User: The target is a polymerase beta nucleotidyltransferase domain-containing protein from Providencia.

Target sequence: MAIDRQGRITTLAPVEYQAQFKQVIDDAIAHLKLSLNNRLHSIYVYGSVAKGQAVQYRSDLDLCLILTQKLNETEQRQLNEAHSYLEKTHDIVSKIDFDIGILADVIDECNQFSWGYWLKHHCRCVFGDDLSLRFAPFLPSKDIAIAVNGDFVDVLTQYIDELKNTADANKRRLIQRAAARKLLRSTNILHDNNDTSWPESLNEYAERVMALFPECKEQIHYFLQESYQPQDNTNIFISKLEHFILWLNKHYLQQQ

Starting nanobody sequence: EVQLLESGGGEVQPGGSLRLSCAASGFTISRSDMSWYRQAPGKQREWVSYISSSGRTEYAESVKGRFTISRDNAKNTLYLQMSSLRAEDTAVYYCAKEPPGPIFKALGDSYDVWGQGTLVTVKP

In silico complex, binder last:
Amino acid sequence: MAIDRQGRITTLAPVEYQAQFKQVIDDAIAHLKLSLNNRLHSIYVYGSVAKGQAVQYRSDLDLCLILTQKLNETEQRQLNEAHSYLEKTHDIVSKIDFDIGILADVIDECNQFSWGYWLKHHCRCVFGDDLSLRFAPFLPSKDIAIAVNGDFVDVLTQYIDELKNTADANKRRLIQRAAARKLLRSTNILHDNNDTSWPESLNEYAERVMALFPECKEQIHYFLQESYQPQDNTNIFISKLEHFILWLNKHYLQQQ
Amino acid sequence: EVQLLESGGGEVQPGGSLRLSCAASGFTISRSDMSWYRQAPGKQREWVSYISSSGRTEYAESVKGRFTISRDNAKNTLYLQMSSLRAEDTAVYYCAKEPPGPIFKALGDSYDVWGQGTLVTVKP
Repeated sequence: MAIDRQGRITTLAPVEYQAQFKQVIDDAIAHLKLSLNNRLHSIYVYGSVAKGQAVQYRSDLDLCLILTQKLNETEQRQLNEAHSYLEKTHDIVSKIDFDIGILADVIDECNQFSWGYWLKHHCRCVFGDDLSLRFAPFLPSKDIAIAVNGDFVDVLTQYIDELKNTADANKRRLIQRAAARKLLRSTNILHDNNDTSWPESLNEYAERVMALFPECKEQIHYFLQESYQPQDNTNIFISKLEHFILWLNKHYLQQQ
Repeated sequence: EVQLLESGGGEVQPGGSLRLSCAASGFTISRSDMSWYRQAPGKQREWVSYISSSGRTEYAESVKGRFTISRDNAKNTLYLQMSSLRAEDTAVYYCAKEPPGPIFKALGDSYDVWGQGTLVTVKP
């Protein structure tokens, strides 16, 4: 559990970046500044690179870009060109993701439990004015759980539709893994206001929900396995996922 | 299943008005960032208007002051009120669910969703 001495959710440690990944970050900053100019407010790293836990040739570089306003078609093309260049130049990462936020939305108070929480606890600023400094570390809360995972029915239903429309078995396995991971994190929607803990890993999400609801242990162990190495028949996976979505939503609504 | 269904297109005289509707199903429009885009014959799709989950709106310069984006959360429906229409507004109009910010992508994936479009023709 990532909780500090005051019971607040911890921020990422300011550890040194792994040298090879630091070079990719610096090159990305340089190209993004040129491509976006005054549109670019700030850049953040999240994921394994931000934690100093990246694996060469396997890990993604995950960047959050905060822009001053939505890009027009020309600006979007320039961003796409920078993205293509960086991926071609840096084979050490398997993929570079640009996740876009608009400054006015990011600093909006109604987004504090989504954008504020995300920037404060999952991101490290590498360029520009660090928006995370606008927020104190958050306490574990139902408000954050809802802001982050309140969309679980929508998102998991989209995964089910995608599985039904994907013929390639390898692609279906990737979707099953992603759906299982989203389901396990979504169990946080049942966060109790009296609970001072906050799960971080998939195992921690699983352990908490199984402790609170022992009747779901078999289902949670199934989704843990599928989150790591999906093996099961897609139709059986869909049936089990649909059943658990209903169970999770029922308990969520009962707590409202 | 996630769907967006546009309606309200048609033919109109220059200076006229139309209201486009976009009925959403399979997701909650009030939790989503939504946009209107348009594509004129032979041109690339261009962004027209945006409304955030918090209700903040933005407009392309070419439509500012003439178009108003809004939503009705109870009906799960997005609207585009178009007035003072011009020939250059002739296009197929699409509503779209914008991809979420990094928090949804990192913690649970969400996908772009587009409607099939509705044709607006402003007579010369």

All structures and outcomes here are computed predictions, not measurements.

Does the binder substitution Ile103Tyr favour or disfavour predicted binding?

Model: It disfavours predicted binding. Ile103, in CDR3, rests against target Ser114, Tyr117 and Trp118, whereas the tyrosine variant cannot be placed reliably. There may be too little room for a ring. The starting design remains the reference.

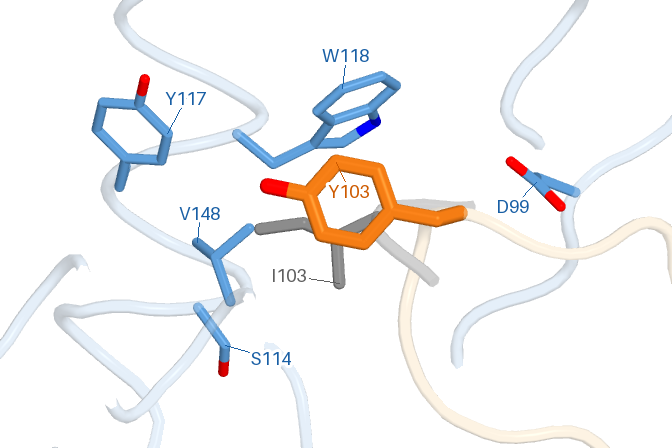
Ile103Tyr, with the old side chain gray, the new one orange and target residues, including Ser114, Tyr117 and Trp118, blue. These views use one predicted model apiece and draw its polar contacts as dashes; only those that persist from model to model count as bonds in the text.

User: Should Thr28Ser with Glu98Met and Ala106Arg be considered a predicted gain-of-binding variant?

Model: No, it is predicted to lose binding. In the reference, binder Thr28 hydrogen-bonds through its backbone to target Asp154, Glu98 forms a salt bridge with target Lys70, and Ala106 touches target Trp118. The variant has no dependable pose. Losing the salt bridge is one possible cause.

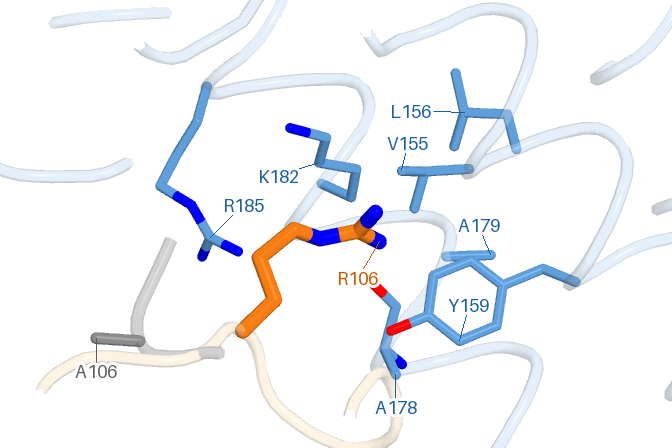
Ala106Arg, overlaid on the earlier pose, with target Val155, Tyr159, Lys182 and Arg185.

User: Is the Asp33Tyr variant expected to bind more tightly than the reference?

Model: No, predicted binding is weaker. Asp33, in CDR1, sits near the similarly charged target Asp105. Tyrosine removes that repulsion, yet no convincing complex emerges, so the contacts do not explain the result.

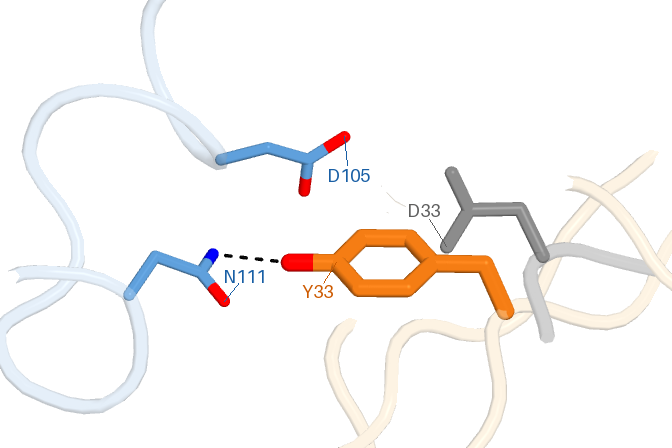
Asp33Tyr with target Asp105 and Asn111.

User: How do Phe27Glu, Thr28Asp, Arg31Leu and Tyr50Gln together affect predicted binding?

Model: They disfavour it, and the pose becomes uncertain. In CDR1, Phe27 grazes target Asp154, Thr28 bonds to it, and Arg31 bonds to the backbone of target Gly150. In CDR2, Tyr50 contacts target Lys70 and Asp105. Adding acids and removing arginine beside an acidic target helix plausibly causes repulsion.

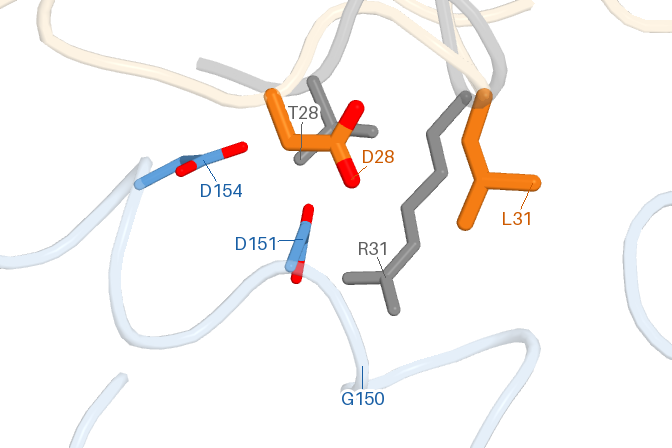
Arg31Leu and Thr28Asp, overlaid on the earlier pose, with target Gly150, Asp151 and Asp154.

User: Do Glu58Gln, Gly108Lys and Ser110Thr give a predicted gain in binding?

Model: No, they give a predicted loss, with no reliable placement. The original residues make only glancing contacts: Glu58 around target Lys70, Gly108 with target Val155, Tyr159 and Arg185, and Ser110 with target Gln158. A lysine near that arginine may be unwelcome, though this step does not isolate it.

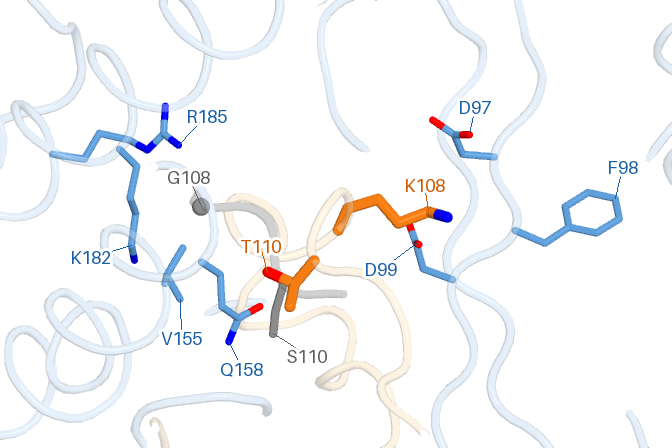
Gly108Lys and Ser110Thr, overlaid on the earlier pose, with target Val155, Gln158, Lys182 and Arg185.

User: Does Ala106Ser alone tighten modelled binding?

Model: No, modelled binding is weaker. The methyl group of binder Ala106 lies against target Trp118, and the serine variant has no trustworthy pose. In this reference, a hydroxyl may suit that aromatic neighbour less well.

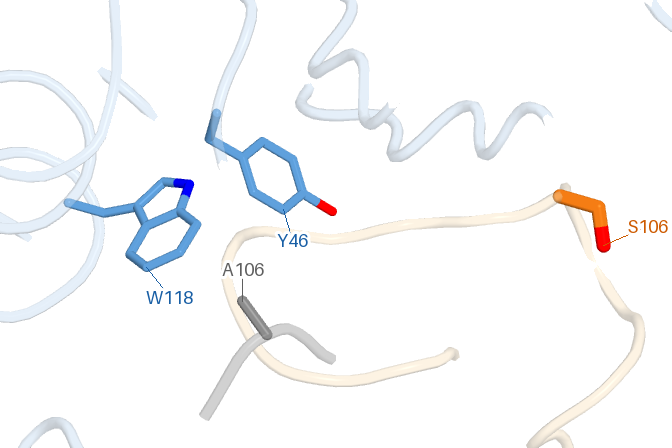
Ala106Ser, overlaid on the earlier pose, with target Tyr46 and Trp118.

User: Comment on whether Pro100Phe, Ile103Gly and Tyr111Glu favour or disfavour predicted binding.

Model: They strongly favour predicted binding, and this variant becomes the reference. In CDR3, Pro100 has no stable contact, but Phe100 nestles against target Lys70, Ile100 and Ile102. Gly103 gives up the isoleucine's packing, and Glu111 loses the tyrosine's faint contacts with target Gln158 and Tyr159.

The pose shifts: binder Gly101 forms a backbone-to-backbone hydrogen bond with target Ile100, and binder Phe104 settles on target Ser114 and Trp118. The new ring may anchor the loop while glycine lets it rearrange, but the credit belongs to the set.

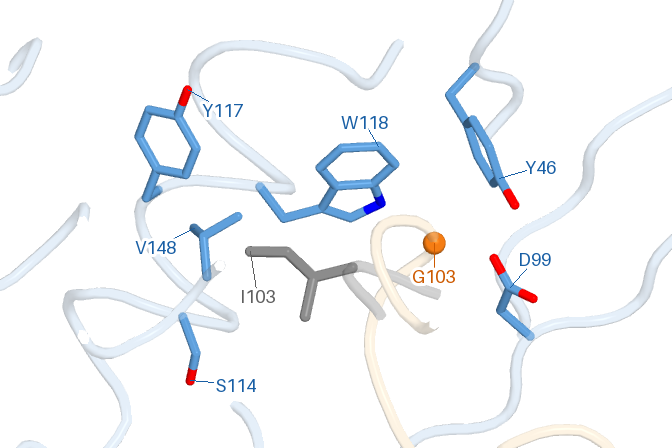
Ile103Gly with target Tyr46, Asp99, Ser114, Tyr117 and Trp118.

User: Is Asp33Tyr with Ser53Thr, Ala106Ser and Asp109Gly a predicted gain-of-binding variant?

Model: Yes, it gains predicted binding and becomes the reference. Binder Tyr33 lies against target Asp105 and hydrogen-bonds to target Trp115, replacing an acid-acid encounter. Gly109 removes another, near target Asp151. Thr53 still brushes target Asn111, while Ser106 loses the alanine's contacts in this pose, target Val155 and Tyr159.

Charge relief is a plausible explanation. Asp33Tyr and Ala106Ser each hurt the starting design, so the new pose or their companions seem to matter.

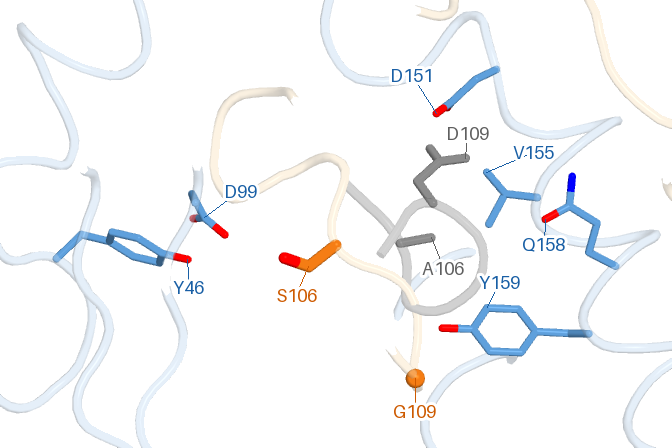
Ala106Ser and Asp109Gly with target Asp151, Val155, Gln158 and Tyr159.

User: Is binding expected to be tighter with Ser54Glu, Phe100Val, Phe104Gln and Leu107Ala?

Model: No, it is predicted to be far weaker, without a credible pose. The binder gives up the Phe100 ring on target Ile100 and Ile102, and the Phe104 ring on target Trp118 and Val148. Ser54, which bonds to target Asp108, becomes an acid, while Leu107 has only a light touch on target Tyr159 to lose. Reduced hydrophobic packing and repulsion could both contribute.

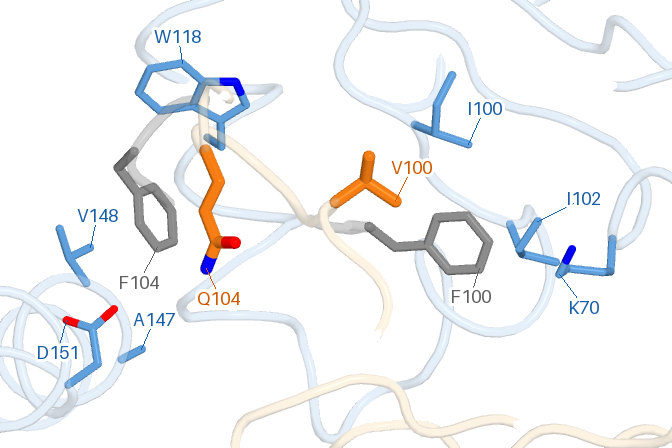
Phe104Gln and Phe100Val, overlaid on the earlier pose, with target Lys70, Ile100, Ile102, Trp118 and Val148.

User: Do Ser52Thr, Glu58Leu and Leu107Arg favour or disfavour computed binding?

Model: They strongly disfavour it in the prediction. Binder Thr52 gains packing and a hydrogen bond with target Asp105, but neighbouring Ser54 loses its bond to target Asp108. Binder position 58 still has no stable contact, and Arg107 only skims target Tyr46, Asp62 and Tyr159. These changes hardly explain so large a drop.

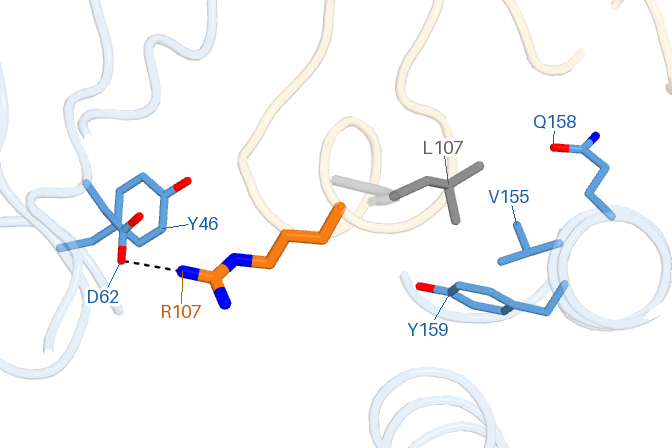
Leu107Arg with target Tyr46, Asp62 and Tyr159.

User: Should Ile29Val, Arg31Ser, Thr53Ser and Phe100Ser count as a predicted gain?

Model: No, predicted binding falls sharply and the placement is unreliable. Binder Ile29 and Thr53 have little or no target contact. The likelier costs are removing Arg31 from target Gly150 and Asp151, and Phe100 from target Lys70, Ile100 and Ile102, since serine is too small to replace either.

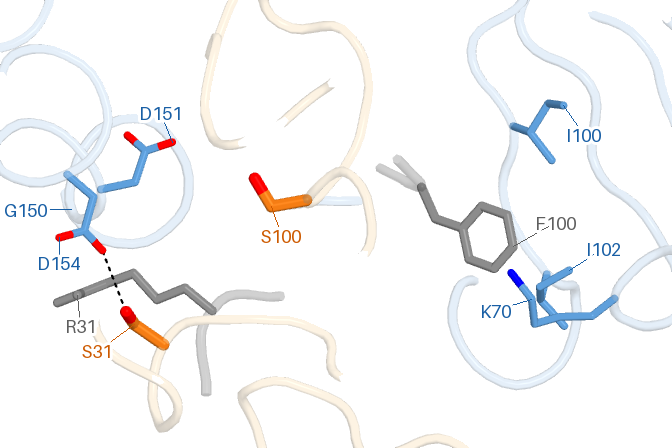
Arg31Ser and Phe100Ser with target Lys70, Ile100, Ile102, Gly150 and Asp151.

User: Is the Tyr33His variant modelled to bind more tightly than the reference?

Model: No, modelled binding is far weaker. Histidine scarcely reaches target Asp105 and lacks tyrosine's bond to target Trp115. The binder shifts, gaining contacts through Phe27, Pro102 and Lys105, but its Phe104 leaves target Ser114, Trp118 and Val148. Tyrosine's longer reach apparently helps hold this pose together.

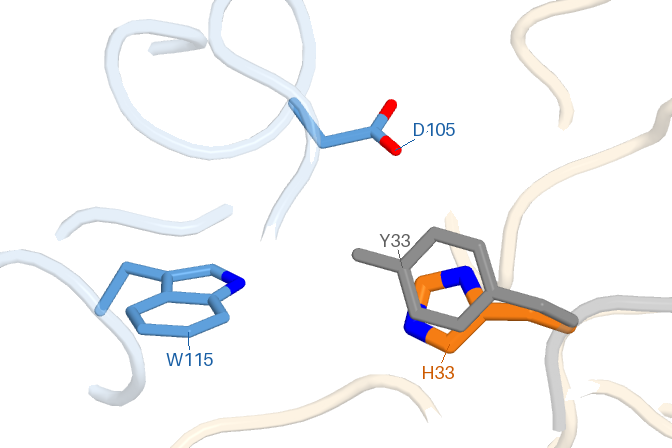
Tyr33His with target Asp105 and Trp115.

User: What do Glu98Gln, Phe100Ser, Gly103Phe and Ser106Ala do to predicted binding?

Model: They disfavour it greatly. Binder Gln98 loses the salt bridge to target Lys70, and Ser100 loses the ring's packing. In a shifted pose, Phe103 meets target Val148, and Ala106 and Leu107 reach target Arg185, but Gly101 no longer bonds to target Ile100. The new contacts seem poor substitutes for the old anchors.

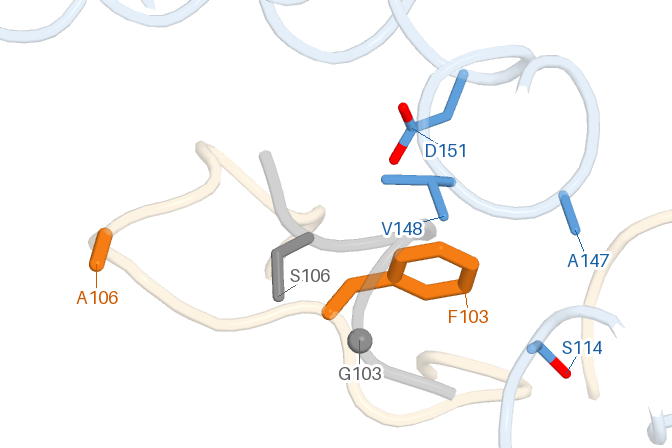
Gly103Phe and Ser106Ala, with the old binder overlaid on the new pose, beside target Ser114, Ala147, Val148 and Asp151.

User: Is a gain in binding expected from Thr28Val, Tyr50Phe and Glu98Ser?

Model: No, a large loss is expected, with no well-defined complex. Each substitution removes a bonding group: the Thr28 hydroxyl for target Asp154, the Tyr50 hydroxyl for target Asp105, and the Glu98 carboxylate for target Lys70. These polar links probably matter, though their shares cannot be separated.

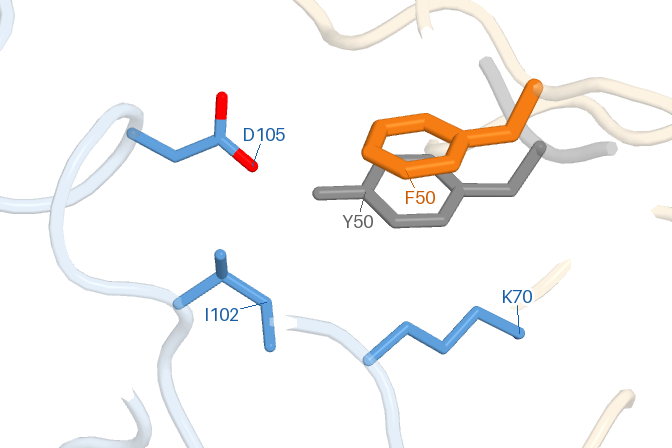
Tyr50Phe with target Lys70, Ile102 and Asp105.

User: Do Ser52Met, Gly101Ser, Gly103Ala and Phe104Glu make predicted binding tighter?

Model: No, predicted binding is much weaker. Binder Ser101 and Ala103 meet target Trp115 and Trp118 respectively, and Met52 makes only light contacts. Glu104 cannot reproduce the ring's packing on target Trp118, Ala147 and Val148. The pose moves, costing binder Thr28 and Arg31 hydrogen bonds. A charge on this largely nonpolar patch and a stiffer loop may both hurt.

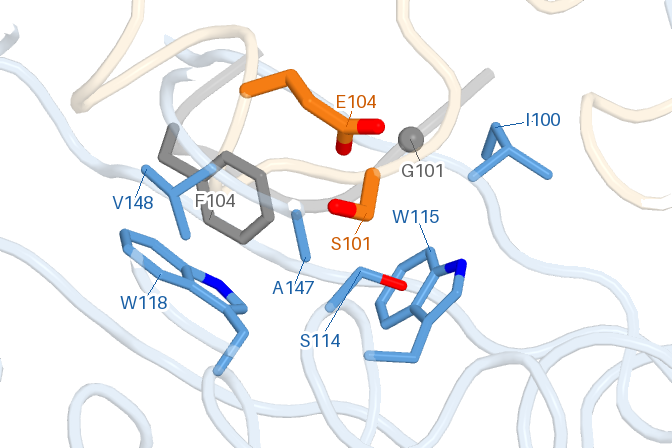
Phe104Glu and Gly101Ser with target Ile100, Trp115, Trp118, Ala147 and Val148.

User: Does Ile29Phe favour or disfavour predicted binding?

Model: It favours predicted binding and joins the reference. Neither side chain steadily touches the target, but nearby contacts change. Binder Gly26 gains a backbone hydrogen bond to target Gln158, and binder Arg31 switches its bonding from the backbone of target Gly150 to that of Ile146 and Ala147. The larger ring may act indirectly by reshaping CDR1.

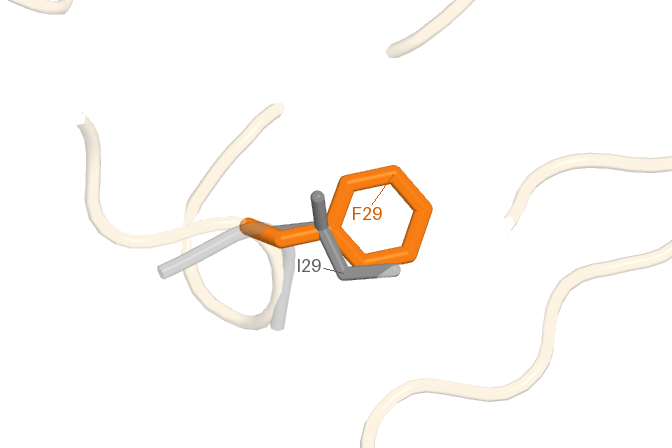
Ile29Phe, with no target residue close enough to be drawn.

User: Should Arg56Asn be considered a predicted gain-of-binding variant?

Model: No, it loses a great deal of predicted binding. Arg56, in CDR2, lies against target Ala104 and forms a salt bridge with target Asp105. The shorter, neutral asparagine only grazes them, and binder Gly26 also loses its bond to target Gln158. This acidic patch appears to reward reach and positive charge.

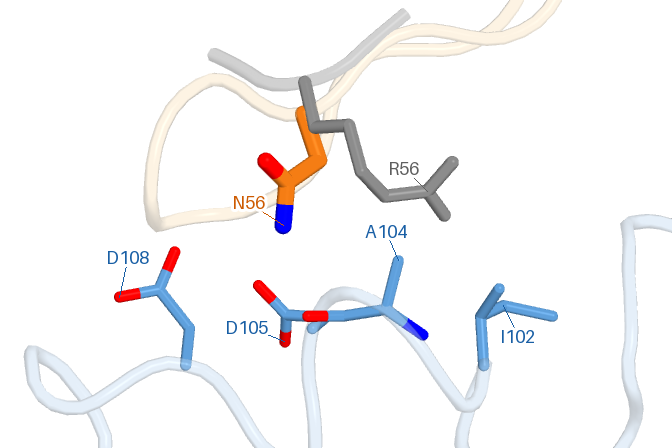
Arg56Asn with target Ile102, Ala104, Asp105 and Asp108.

User: Which design is best overall, and what does this target want from a binder?

Model: The reference carrying Ile29Phe, Asp33Tyr, Ser53Thr, Pro100Phe, Ile103Gly, Ala106Ser, Asp109Gly and Tyr111Glu is best. It has a confidently modelled interface and is predicted to bind far better than the starting design.

Its sequence: EVQLLESGGGEVQPGGSLRLSCAASGFTFSRSYMSWYRQAPGKQREWVSYISTSGRTEYAESVKGRFTISRDNAKNTLYLQMSSLRAEDTAVYYCAKEPFGPGFKSLGGSEDVWGQGTLVTVKP

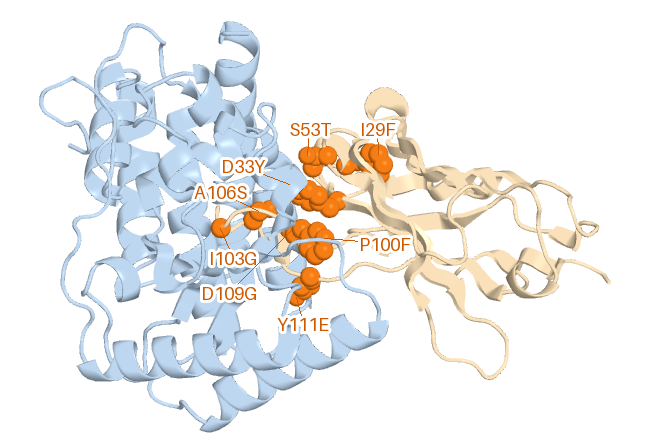
The whole final complex, with the target pale blue, the binder pale orange and side chains that differ from the start as orange spheres.

The predictions favour a CDR3 that combines aromatic anchors with glycines: Phe100 against target Lys70, Ile100 and Ile102, Phe104 against target Trp118 and Val148, Gly101 paired with the target backbone, and no side chain at binder position 103. An acid at binder position 98 complements target Lys70. Most of this evidence comes from grouped substitutions.

Single substitutions support binder Arg56 beside target Asp105, Phe29 as an indirect support for CDR1, and, in the remodelled pose, Tyr33 reaching target Trp115. Hydroxyls on binder Thr28, Tyr50, Ser52 and Ser54 bond to the target's aspartates, while binder Arg31 reaches its backbone.

The predictions argue against placing acids near those aspartates, replacing the aromatic anchors with small or polar residues, crowding the CDR3 glycines, or removing the salt bridges to target Lys70 and Asp105.